The target is a homolog of Stage 0 sporulation protein A. The site is a helix with its neighbouring loops and strand, and the binder is an antibody Fv.

Target sequence: MSIRILIVDDATFMRMMIKNIVTKLGYEVVGEAENGKQAAELYSELKPDLVTMDITMPEMDGIEGVKAIKRIDPNAKIVMCSAMGQQSMVMEAIQSGAMDFIVKPFKQDRIAQAIERVMNR

Starting design: VH: QVQLQQSGPRLVRPSQTLSLTCAISGDSVSSSSADWSWIRQSPSRGLEWLGRTYYRSRWRNDYAVSVKSRITVNPDTSRNQFTLQLNSVTPEDTALYYCARNDELNPEFGFDYWGQGTLVTVSS VL: QSALTQPASVSGSPGQSITISCTGTSSDVRLLIFLTWYQQHPDKAPKVLLYYPGDRASGVSSRFSGSKSGNTASLTISGLQAEDQADYHCSSYPNLHTLVFGGGTKLTVL

In silico complex, binder last:
């Protein structure tokens, strides 16, 4: 069975890039969200195996998204997507329950490694 | 290019306060992306992070648990420097002391610029 | 606080590959997410070598590589050279307010 991924980023282009990469790696994208609130709602509905979560988003950011999803499922597997210059925000997300992170611009090998580490824990 | 220049006494008596200064050129101590640390090194204990000061909407400090009761790290924006004060020193505080910068704008999680080091001996 | 454990020393001959370990002393594997490796030659300040266990700092040879598994990060040096003789340190952030270093590893090139 393929790993089922929920992609969360407010930028359509970024979601498309992640979707293309993870699909090429053999994973299934089961949903997309534009903010942390939508991400938590879709998490409950879709019950994905993994969430990729951008940090900076309007309405509800990725750190609050992590907290919301972890309240729904304490075992949720979440990988953050960060830009350079967001060290403290990435650290906060990990302290809130995220399990790893990837840095933009996206590299296929880096995404593959992060997903494999998280799914084998 | 960022440079960190240390100054301060090299001999301190037990029970006194160790005070060191780190002068910054090529960056601002109030940089919104940087943090400024003191780290020491001894043959028996290796590298030890002691604490930091940084500006994120307000001035903040973080201190290692092992020295939290004795340490103060303060910025000085008018002189573009930061200081270490370590109270009530003992011979176990004898070490090579470094100041160092971390900057969130860098891709690495680590200290990219270090001072030259100051060997401080605590002895009667 | 959690400490990072390194072997005190490691040795190898020129041309060999060696591995230096850095193991968290607690079960909190988040220590390794922000792990950084430093190289330190005598009388010099440490210099960033690897970060996010597998990424090399600018100017660092591809002979240096990093990995992690479980609660252990590993630094591997392939094609060992005399100038690799140095002390190697790992560091990480157990939380937002604390940084810790390992005890350091002295690498001897035979």
């Amino acid at each position: 069975m393929s790993i089922r991924i929920l992609i969360v980023d407010d930028a359509t282009f970024m979601r498309m890039m992640i979707k293309n990469i993870v699909t090429k790696l053999g994973y299934e994208v089961v949903g997309e969200a534009e903010n942390g609130k939508q991400a938590a709602e879709l998490y409950s509905e879709l019950k994905p195996d993994l969430v990729t979560m951008d940090i900076t988003m309007p309405e509800m950011d990725g750190i609050e998204g992590v907290k919301a999803i972890k309240r729904i499922d304490p075992n949720a597997k979440i990988v953050m997507c960060s830009a350079m210059g967001q060290q403290s925000m990435v650290m906060e997300a990990i302290q809130s329950g995220a399990m790893d992170f990837i840095v933009k611009p996206f590299k296929q090998d880096r995404i593959a490694q992060a997903i494999e580490r998280v799914m084998n824990r | 290019q960022v440079q960190l220049q240390q100054s301060g006494p090299r001999l301190v008596r037990p029970s006194q306060t160790l005070s060191l200064t780190c002068a910054i050129s090529g960056d601002s101590v109030s940089s919104s992306s940087a943090d400024w640390s003191w780290i020491r090194q001894s043959p028996s204990r290796g590298l030890e992070w002691l604490g930091r000061t940084y500006y994120r909407s307000r001035w903040r400090n973080d201190y290692a648990v092992s020295v939290k009761s004795r340490i103060t790290v303060n910025p000085d924006t008018s002189r573009n420097q930061f200081t270490l004060q370590l109270n009530s020193v003992t011979p176990e505080d004898t070490a090579l002391y470094y100041c160092a910068r971390n900057d969130e704008l860098n891709p690495e999680f680590g200290f990219d610029y270090w001072g030259q080091g100051t060997l401080v001996t605590v002895s009667s | 606080q959690s400490a990072l454990t390194q072997p005190a020393s490691v040795s190898g001959s020129p041309g060999q590959s060696i591995t230096i370990s850095c193991t968290g002393t607690s079960s909190d594997v988040r220590l390794l997410i922000f792990l950084t490796w430093y190289q330190q030659h005598p009388d010099k300040a440490p210099k960033v070598l690897l970060y996010y266990p597998g990424d090399r700092a600018s100017g660092v040879s591809s002979r240096f590589s990093g990995s992690k598994s479980g609660n252990t990060a590993s630094l591997t040096i392939s094609g060992l050279q005399a100038e690799d003789q140095a002390d190697y340190h790992c560091s990480s952030y157990p939380n937002l307010h604390t940084l810790v270093f390992g005890g350091g590893t002295k690498l001897t090139v035979l």

All structures and effects on binding here are a prediction model's presumably reasonable guesses, not measurements. Numbering is sequential along each chain rather than by antibody convention, and residues without a heavy-chain or light-chain label are the target's. Each candidate is built on the best design so far, the incumbent, and its substitutions carry forward only if it wins.

## Candidate 1

Light-chain Tyr52 hydrogen-bonds to Asp100 and Arg117 and rests against Phe101, while light-chain Tyr93 touches Met91. Do light-chain Y52M and Y93F weaken or strengthen binding?

They weaken predicted binding. No reliable pose emerges, so the loss of the hydrogen bonds from light-chain Tyr52 is only a plausible cause.

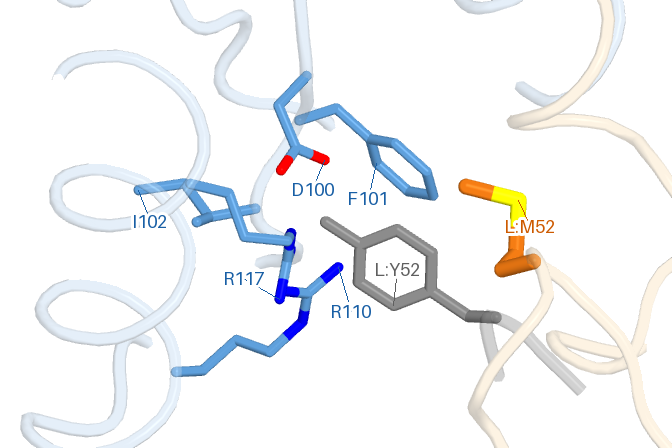
Light-chain Y52M near Asp100, Phe101 and Arg117, with the old side chain gray, the new one orange and target residues blue. Throughout, dashed lines are the polar contacts of just the one model drawn; the text goes by what most predictions agree on, which may be fewer bonds.

## Candidate 2

Light-chain Ile33 lies against Ile94 and Phe101, and light-chain Tyr93 against Met91. Would light-chain I33V with Y93D be preferred over the incumbent?

No, the incumbent is predicted to bind better. The new contacts are uncertain, but a shorter side chain and a new charge probably suit this hydrophobic patch poorly.

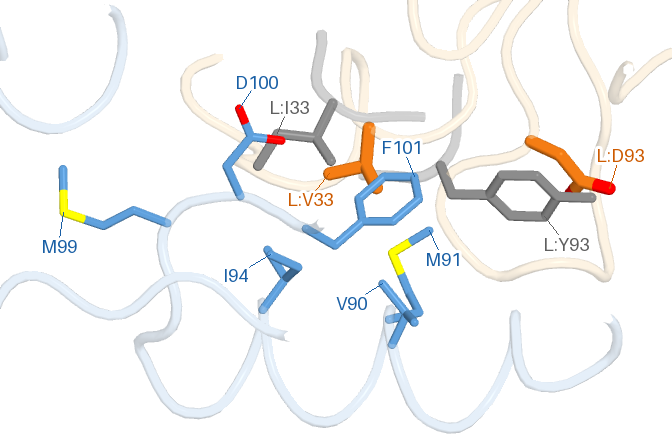
Light-chain I33V and Y93D near Met91, Ile94 and Phe101.

## Candidate 3

Heavy-chain Asp103 grazes Gln87, while heavy-chain Phe109 nestles among Gln87, Met91 and Phe101. Does heavy-chain D103Y with F109Q outperform the incumbent?

No, it underperforms in the prediction and cannot be placed confidently. Polar glutamine is probably a poor replacement for a ring against Met91 and Phe101.

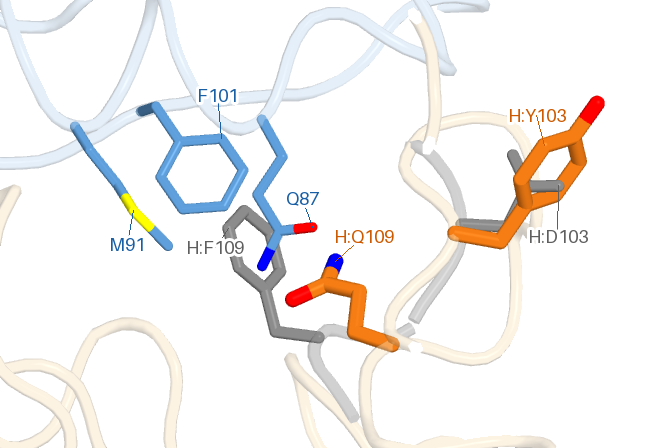
Heavy-chain F109Q and D103Y near Gln87, Met91 and Phe101.

## Candidate 4

Light-chain Arg30 touches Ile94, and light-chain Leu96 touches Met91 and Glu92. Is binding enhanced by light-chain R30Q and L96H?

No, modelled binding is diminished. Either substitution may loosen the fit along the helix, though there is no dependable pose to check.

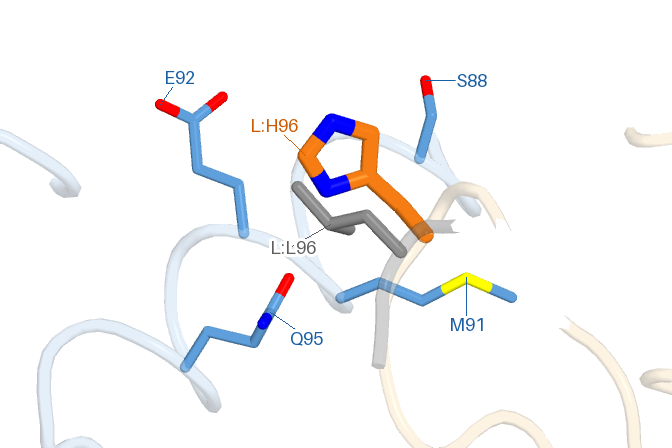
Light-chain L96H near Met91 and Glu92.

## Candidate 5

Heavy-chain Glu104 hydrogen-bonds with Gly85, Gln87 and Ser88, and light-chain Tyr52 with Asp100 and Arg117. After heavy-chain E104H and light-chain Y52V, does the antibody bind more or less avidly?

Less avidly, the prediction suggests. The pose is unresolved, but replacing hydrogen-bonding side chains at both ends of the site could explain the loss.

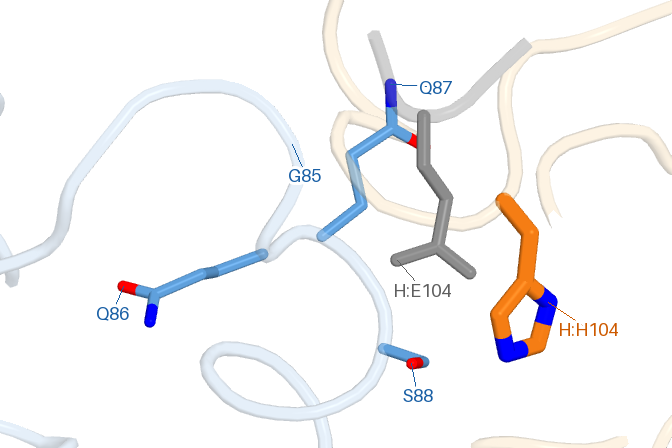
Heavy-chain E104H, laid onto the earlier design's pose, near Gly85, Gln87 and Ser88.

## Candidate 6

Heavy-chain Asn106 brushes Met84 and Gln87, and the backbone of heavy-chain Glu108 hydrogen-bonds to Gln87. Do heavy-chain N106T and E108Y weaken or strengthen binding?

They strengthen predicted binding, and this candidate becomes the incumbent. Both positions keep their contacts, while heavy-chain Phe109 now also reaches Val90. The benefit may be indirect, through the shape of their loop, CDR-H3.

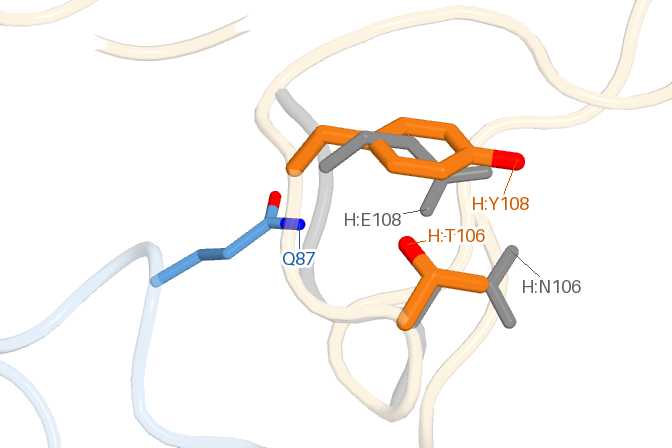
Heavy-chain N106T and E108Y near Gln87.

## Candidate 7

Heavy-chain Leu105 skims Met84 and Gly85, and heavy-chain Pro107 rests on Met84. Would heavy-chain L105H with P107Q be preferred over the incumbent?

Yes, it is predicted to bind better, and both substitutions carry forward. Heavy-chain His105 remains peripheral, while heavy-chain Gln107 contacts Val103 instead of Met84. Reaching the strand or relaxing proline's backbone constraint may help, but neither substitution is tested alone.

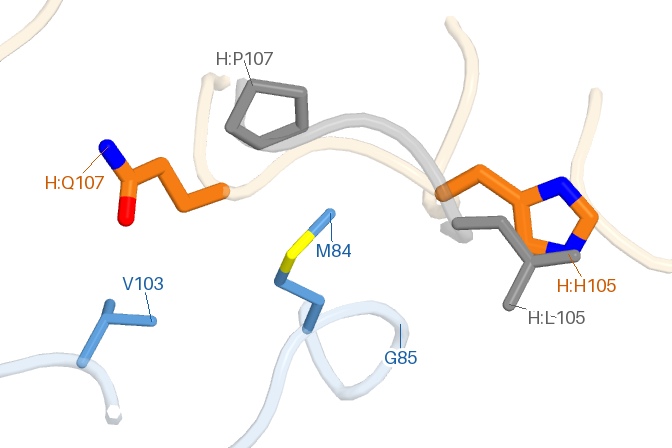
Heavy-chain P107Q and L105H near Met84, Gly85 and Val103.

## Candidate 8

Heavy-chain His105 grazes Met84 and Gly85, heavy-chain Gln107 touches Val103, and light-chain Ile33 meets Ile94, Met99 and Phe101. Do heavy-chain H105D and Q107I with light-chain I33L outperform the incumbent?

No, computed binding is weaker. Heavy-chain Ile107 adds Val90 and Phe101, but light-chain Leu33 trades Met99 and Phe101 for Asp100. Heavy-chain Asp105 takes over the Gly85 backbone bond from heavy-chain Glu104, which also loses its bond to the Ser88 backbone, and heavy-chain Asp103 loses its bond to Gln87. These disruptions may outweigh the added packing.

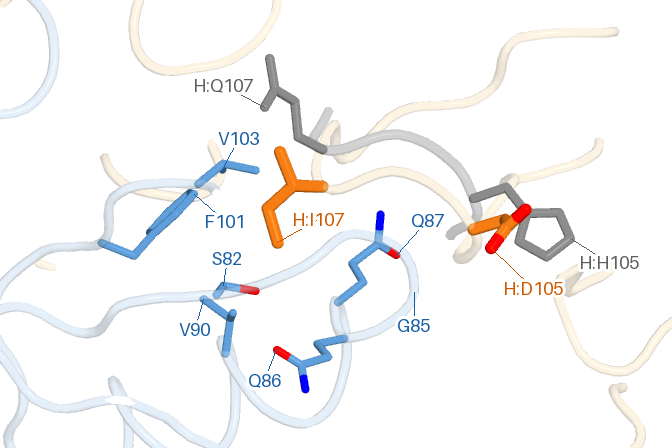
Heavy-chain Q107I and H105D near Gly85, Val90, Phe101 and Val103.

## Candidate 9

Heavy-chain Glu104 hydrogen-bonds to the backbones of Gly85, Gln87 and Ser88, and heavy-chain Phe109 contacts Gln87, Met91 and Phe101. Is binding enhanced by heavy-chain E104M and F109I?

No, it is predicted to diminish. Heavy-chain Met104 exchanges those bonds for contact with Met91, and heavy-chain Ile109 misses Phe101. Heavy-chain His105 picks up Gly85 and light-chain Phe34 picks up Phe101, apparently without compensating fully.

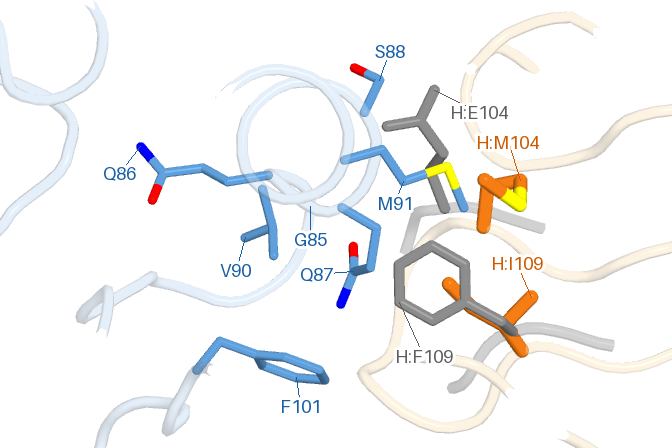
Heavy-chain E104M and F109I near Gln87, Met91 and Phe101.

## Candidate 10

Heavy-chain Asn102 hydrogen-bonds to Gln87, which heavy-chain Phe109 touches along with Met91 and Phe101. After heavy-chain N102D and F109V, is binding more or less avid?

Far less avid, by the prediction, with no trustworthy pose. Valine may leave a gap, and aspartate, unlike asparagine, cannot normally donate a side-chain hydrogen bond.

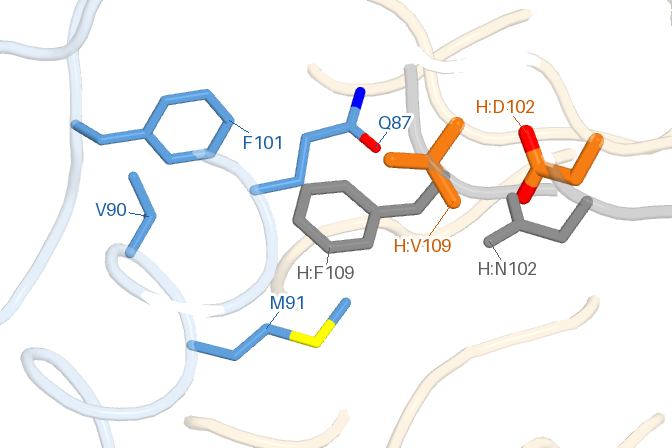
Heavy-chain F109V and N102D near Gln87, Met91 and Phe101.

## Candidate 11

The backbone of heavy-chain Asp103 bonds to Gln87, heavy-chain Phe109 spans Gln87, Met91 and Phe101, and light-chain Phe34 covers Met91 and Ile94. Do heavy-chain D103E and F109S with light-chain F34I weaken or strengthen binding?

They greatly weaken predicted binding. The geometry is uncertain, but removing both rings beside Met91 probably hollows out the hydrophobic centre of the interface.

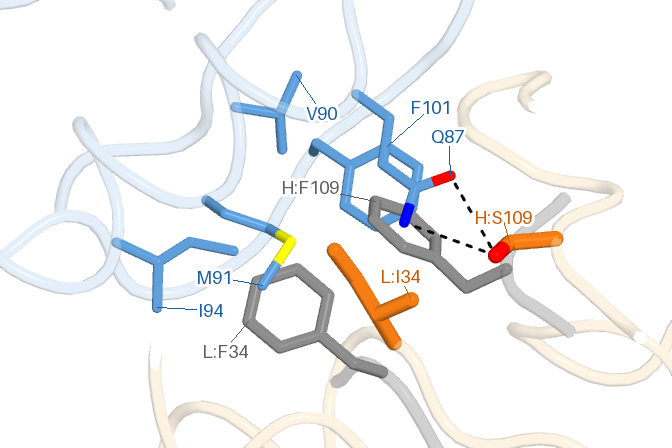
Light-chain F34I and heavy-chain F109S near Met91, Ile94 and Phe101.

## Candidate 12

Heavy-chain Asn102 bonds to Gln87, heavy-chain Phe111 has no consistent target contact, and light-chain Leu96 touches Met91 and Glu92. Would heavy-chain N102K and F111L with light-chain L96I be preferred?

Yes, this candidate is expected to bind better and becomes the incumbent. Heavy-chain Lys102 keeps the Gln87 bond, heavy-chain Leu111 still makes no lasting contact, and light-chain Ile96 retains only Met91. These contacts do not explain the gain.

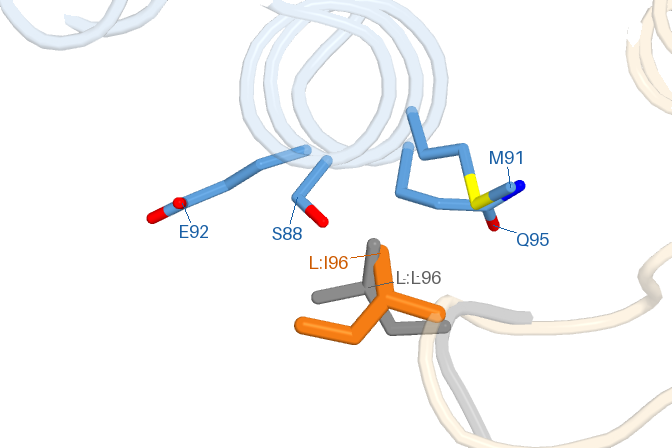
Light-chain L96I near Met91 and Glu92.

## Candidate 13

Heavy-chain Lys102 hydrogen-bonds to Gln87, and heavy-chain Glu104 now simply leans on it. Does heavy-chain K102D with E104L outperform the incumbent?

No, its predicted binding is far weaker. Heavy-chain Asp102 hardly reaches Gln87, although heavy-chain Leu104 keeps its packing and adds backbone bonds to Gly85 and Gln87. As in candidate 10, losing the donor is a likely cause, though not an isolated one.

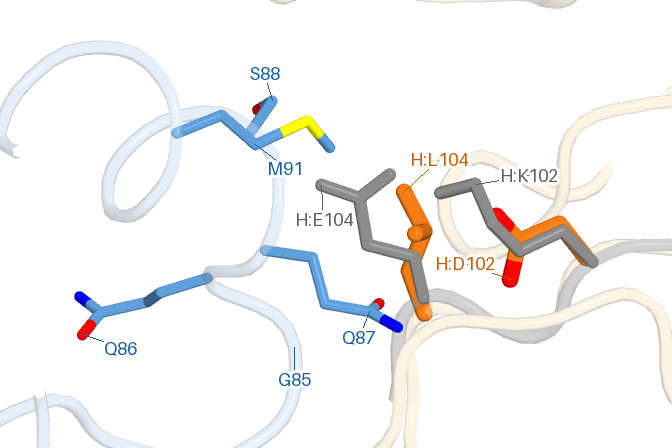
Heavy-chain E104L and K102D near Gly85 and Gln87.

## Candidate 14

Heavy-chain Gln107 touches Val103, light-chain Arg30 rests on Ile94 and bonds to its backbone, and light-chain Phe34 covers Met91 and Ile94. Is binding enhanced by heavy-chain Q107F with light-chain R30T and F34V?

No, modelled binding falls sharply. Heavy-chain Phe107 adds Ala83 and Met84, but light-chain Thr30 loses the hydrogen bond and light-chain Val34 merely grazes Ile94 and Phe101. The looser hold on the helix probably dominates.

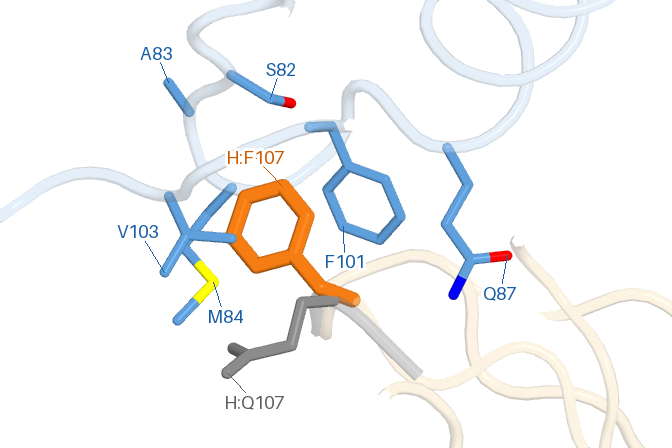
Heavy-chain Q107F near Ala83, Met84 and Val103.

## Candidate 15

Heavy-chain Gln107 meets Val103, light-chain Ile33 meets Ile94 and Phe101, and light-chain Tyr52 bonds to Asp100 and Arg117. After heavy-chain Q107D with light-chain I33L and Y52L, is binding more or less avid?

Much less avid, the model suggests. Heavy-chain Asp107 trades Val103 for a backbone bond to Gln87, and heavy-chain Phe109 loses Val90. Light-chain Leu33 trades Phe101 for Asp100, while light-chain Leu52 touches only Phe101. Lost tyrosine hydrogen bonds and poorer packing may both contribute.

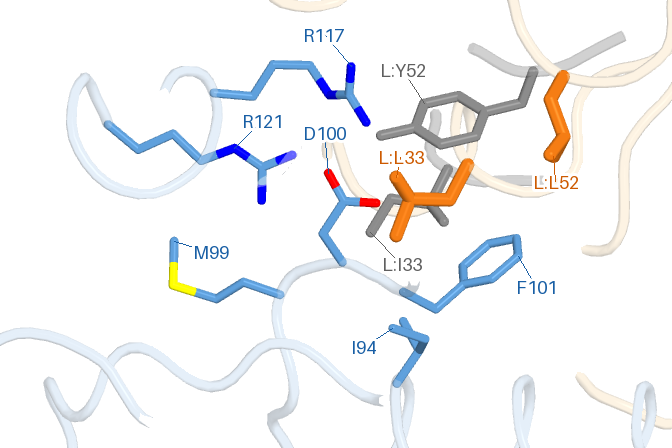
Light-chain I33L and Y52L near Ile94, Asp100, Phe101 and Arg117.

## Candidate 16

Heavy-chain Glu104 leans on Gln87, and light-chain Pro94 brushes Gln95. Do heavy-chain E104T and light-chain P94T weaken or strengthen binding?

Neither; predicted binding is about steady, and the incumbent stays. Both threonines keep the old contacts, which may explain the tie. Elsewhere, heavy-chain His105 settles against Met84 and heavy-chain Phe109 loses Val90.

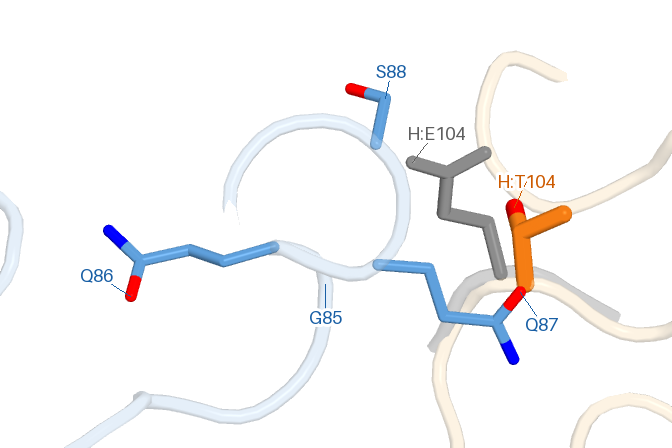
Heavy-chain E104T near Gly85, Gln87 and Ser88.

## What the target wants

The best design is candidate 12, predicted to bind far better than the start, with a confidently modelled interface. It carries heavy-chain N102K, L105H, N106T, P107Q, E108Y and F111L, all in CDR-H3, plus light-chain L96I in CDR-L3.

Final design: VH: QVQLQQSGPRLVRPSQTLSLTCAISGDSVSSSSADWSWIRQSPSRGLEWLGRTYYRSRWRNDYAVSVKSRITVNPDTSRNQFTLQLNSVTPEDTALYYCARKDEHTQYFGLDYWGQGTLVTVSS VL: QSALTQPASVSGSPGQSITISCTGTSSDVRLLIFLTWYQQHPDKAPKVLLYYPGDRASGVSSRFSGSKSGNTASLTISGLQAEDQADYHCSSYPNIHTLVFGGGTKLTVL

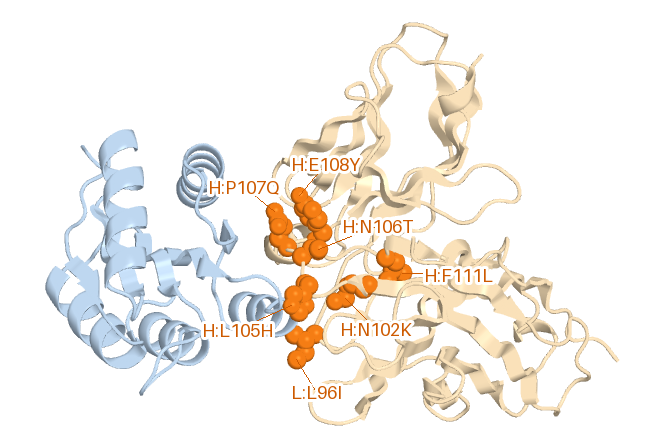
The final complex, with the target pale blue, the binder pale orange and side chains that differ from the start as orange spheres.

The predictions favor a hydrophobic centre over Val90, Met91, Ile94 and Phe101. Aromatic rings supply it at heavy-chain Phe109 and light-chain Phe34 and Tyr93, supported by light-chain Ile33 and Ile96.

Around that centre, they favor polar anchors. Gln87 takes hydrogen bonds from the CDR-H3 backbone and from a side-chain donor, heavy-chain Lys102. Light-chain Tyr52 in CDR-L2 bridges Asp100 and Arg117, light-chain Arg30 in CDR-L1 holds the Ile94 backbone, and light-chain Asp55 forms a salt bridge with Arg110. Heavy-chain Gln107 reaches Val103, while heavy-chain position 104 appears to accept threonine as well as glutamate.

The predictions disfavor candidates that remove the central rings, replace light-chain Tyr52 or Ile33, or put aspartate at heavy-chain position 102, and extra hydrophobic contact at heavy-chain position 107 does not rescue those that carry it. Because every candidate combines substitutions, these preferences are inferences from recurring patterns.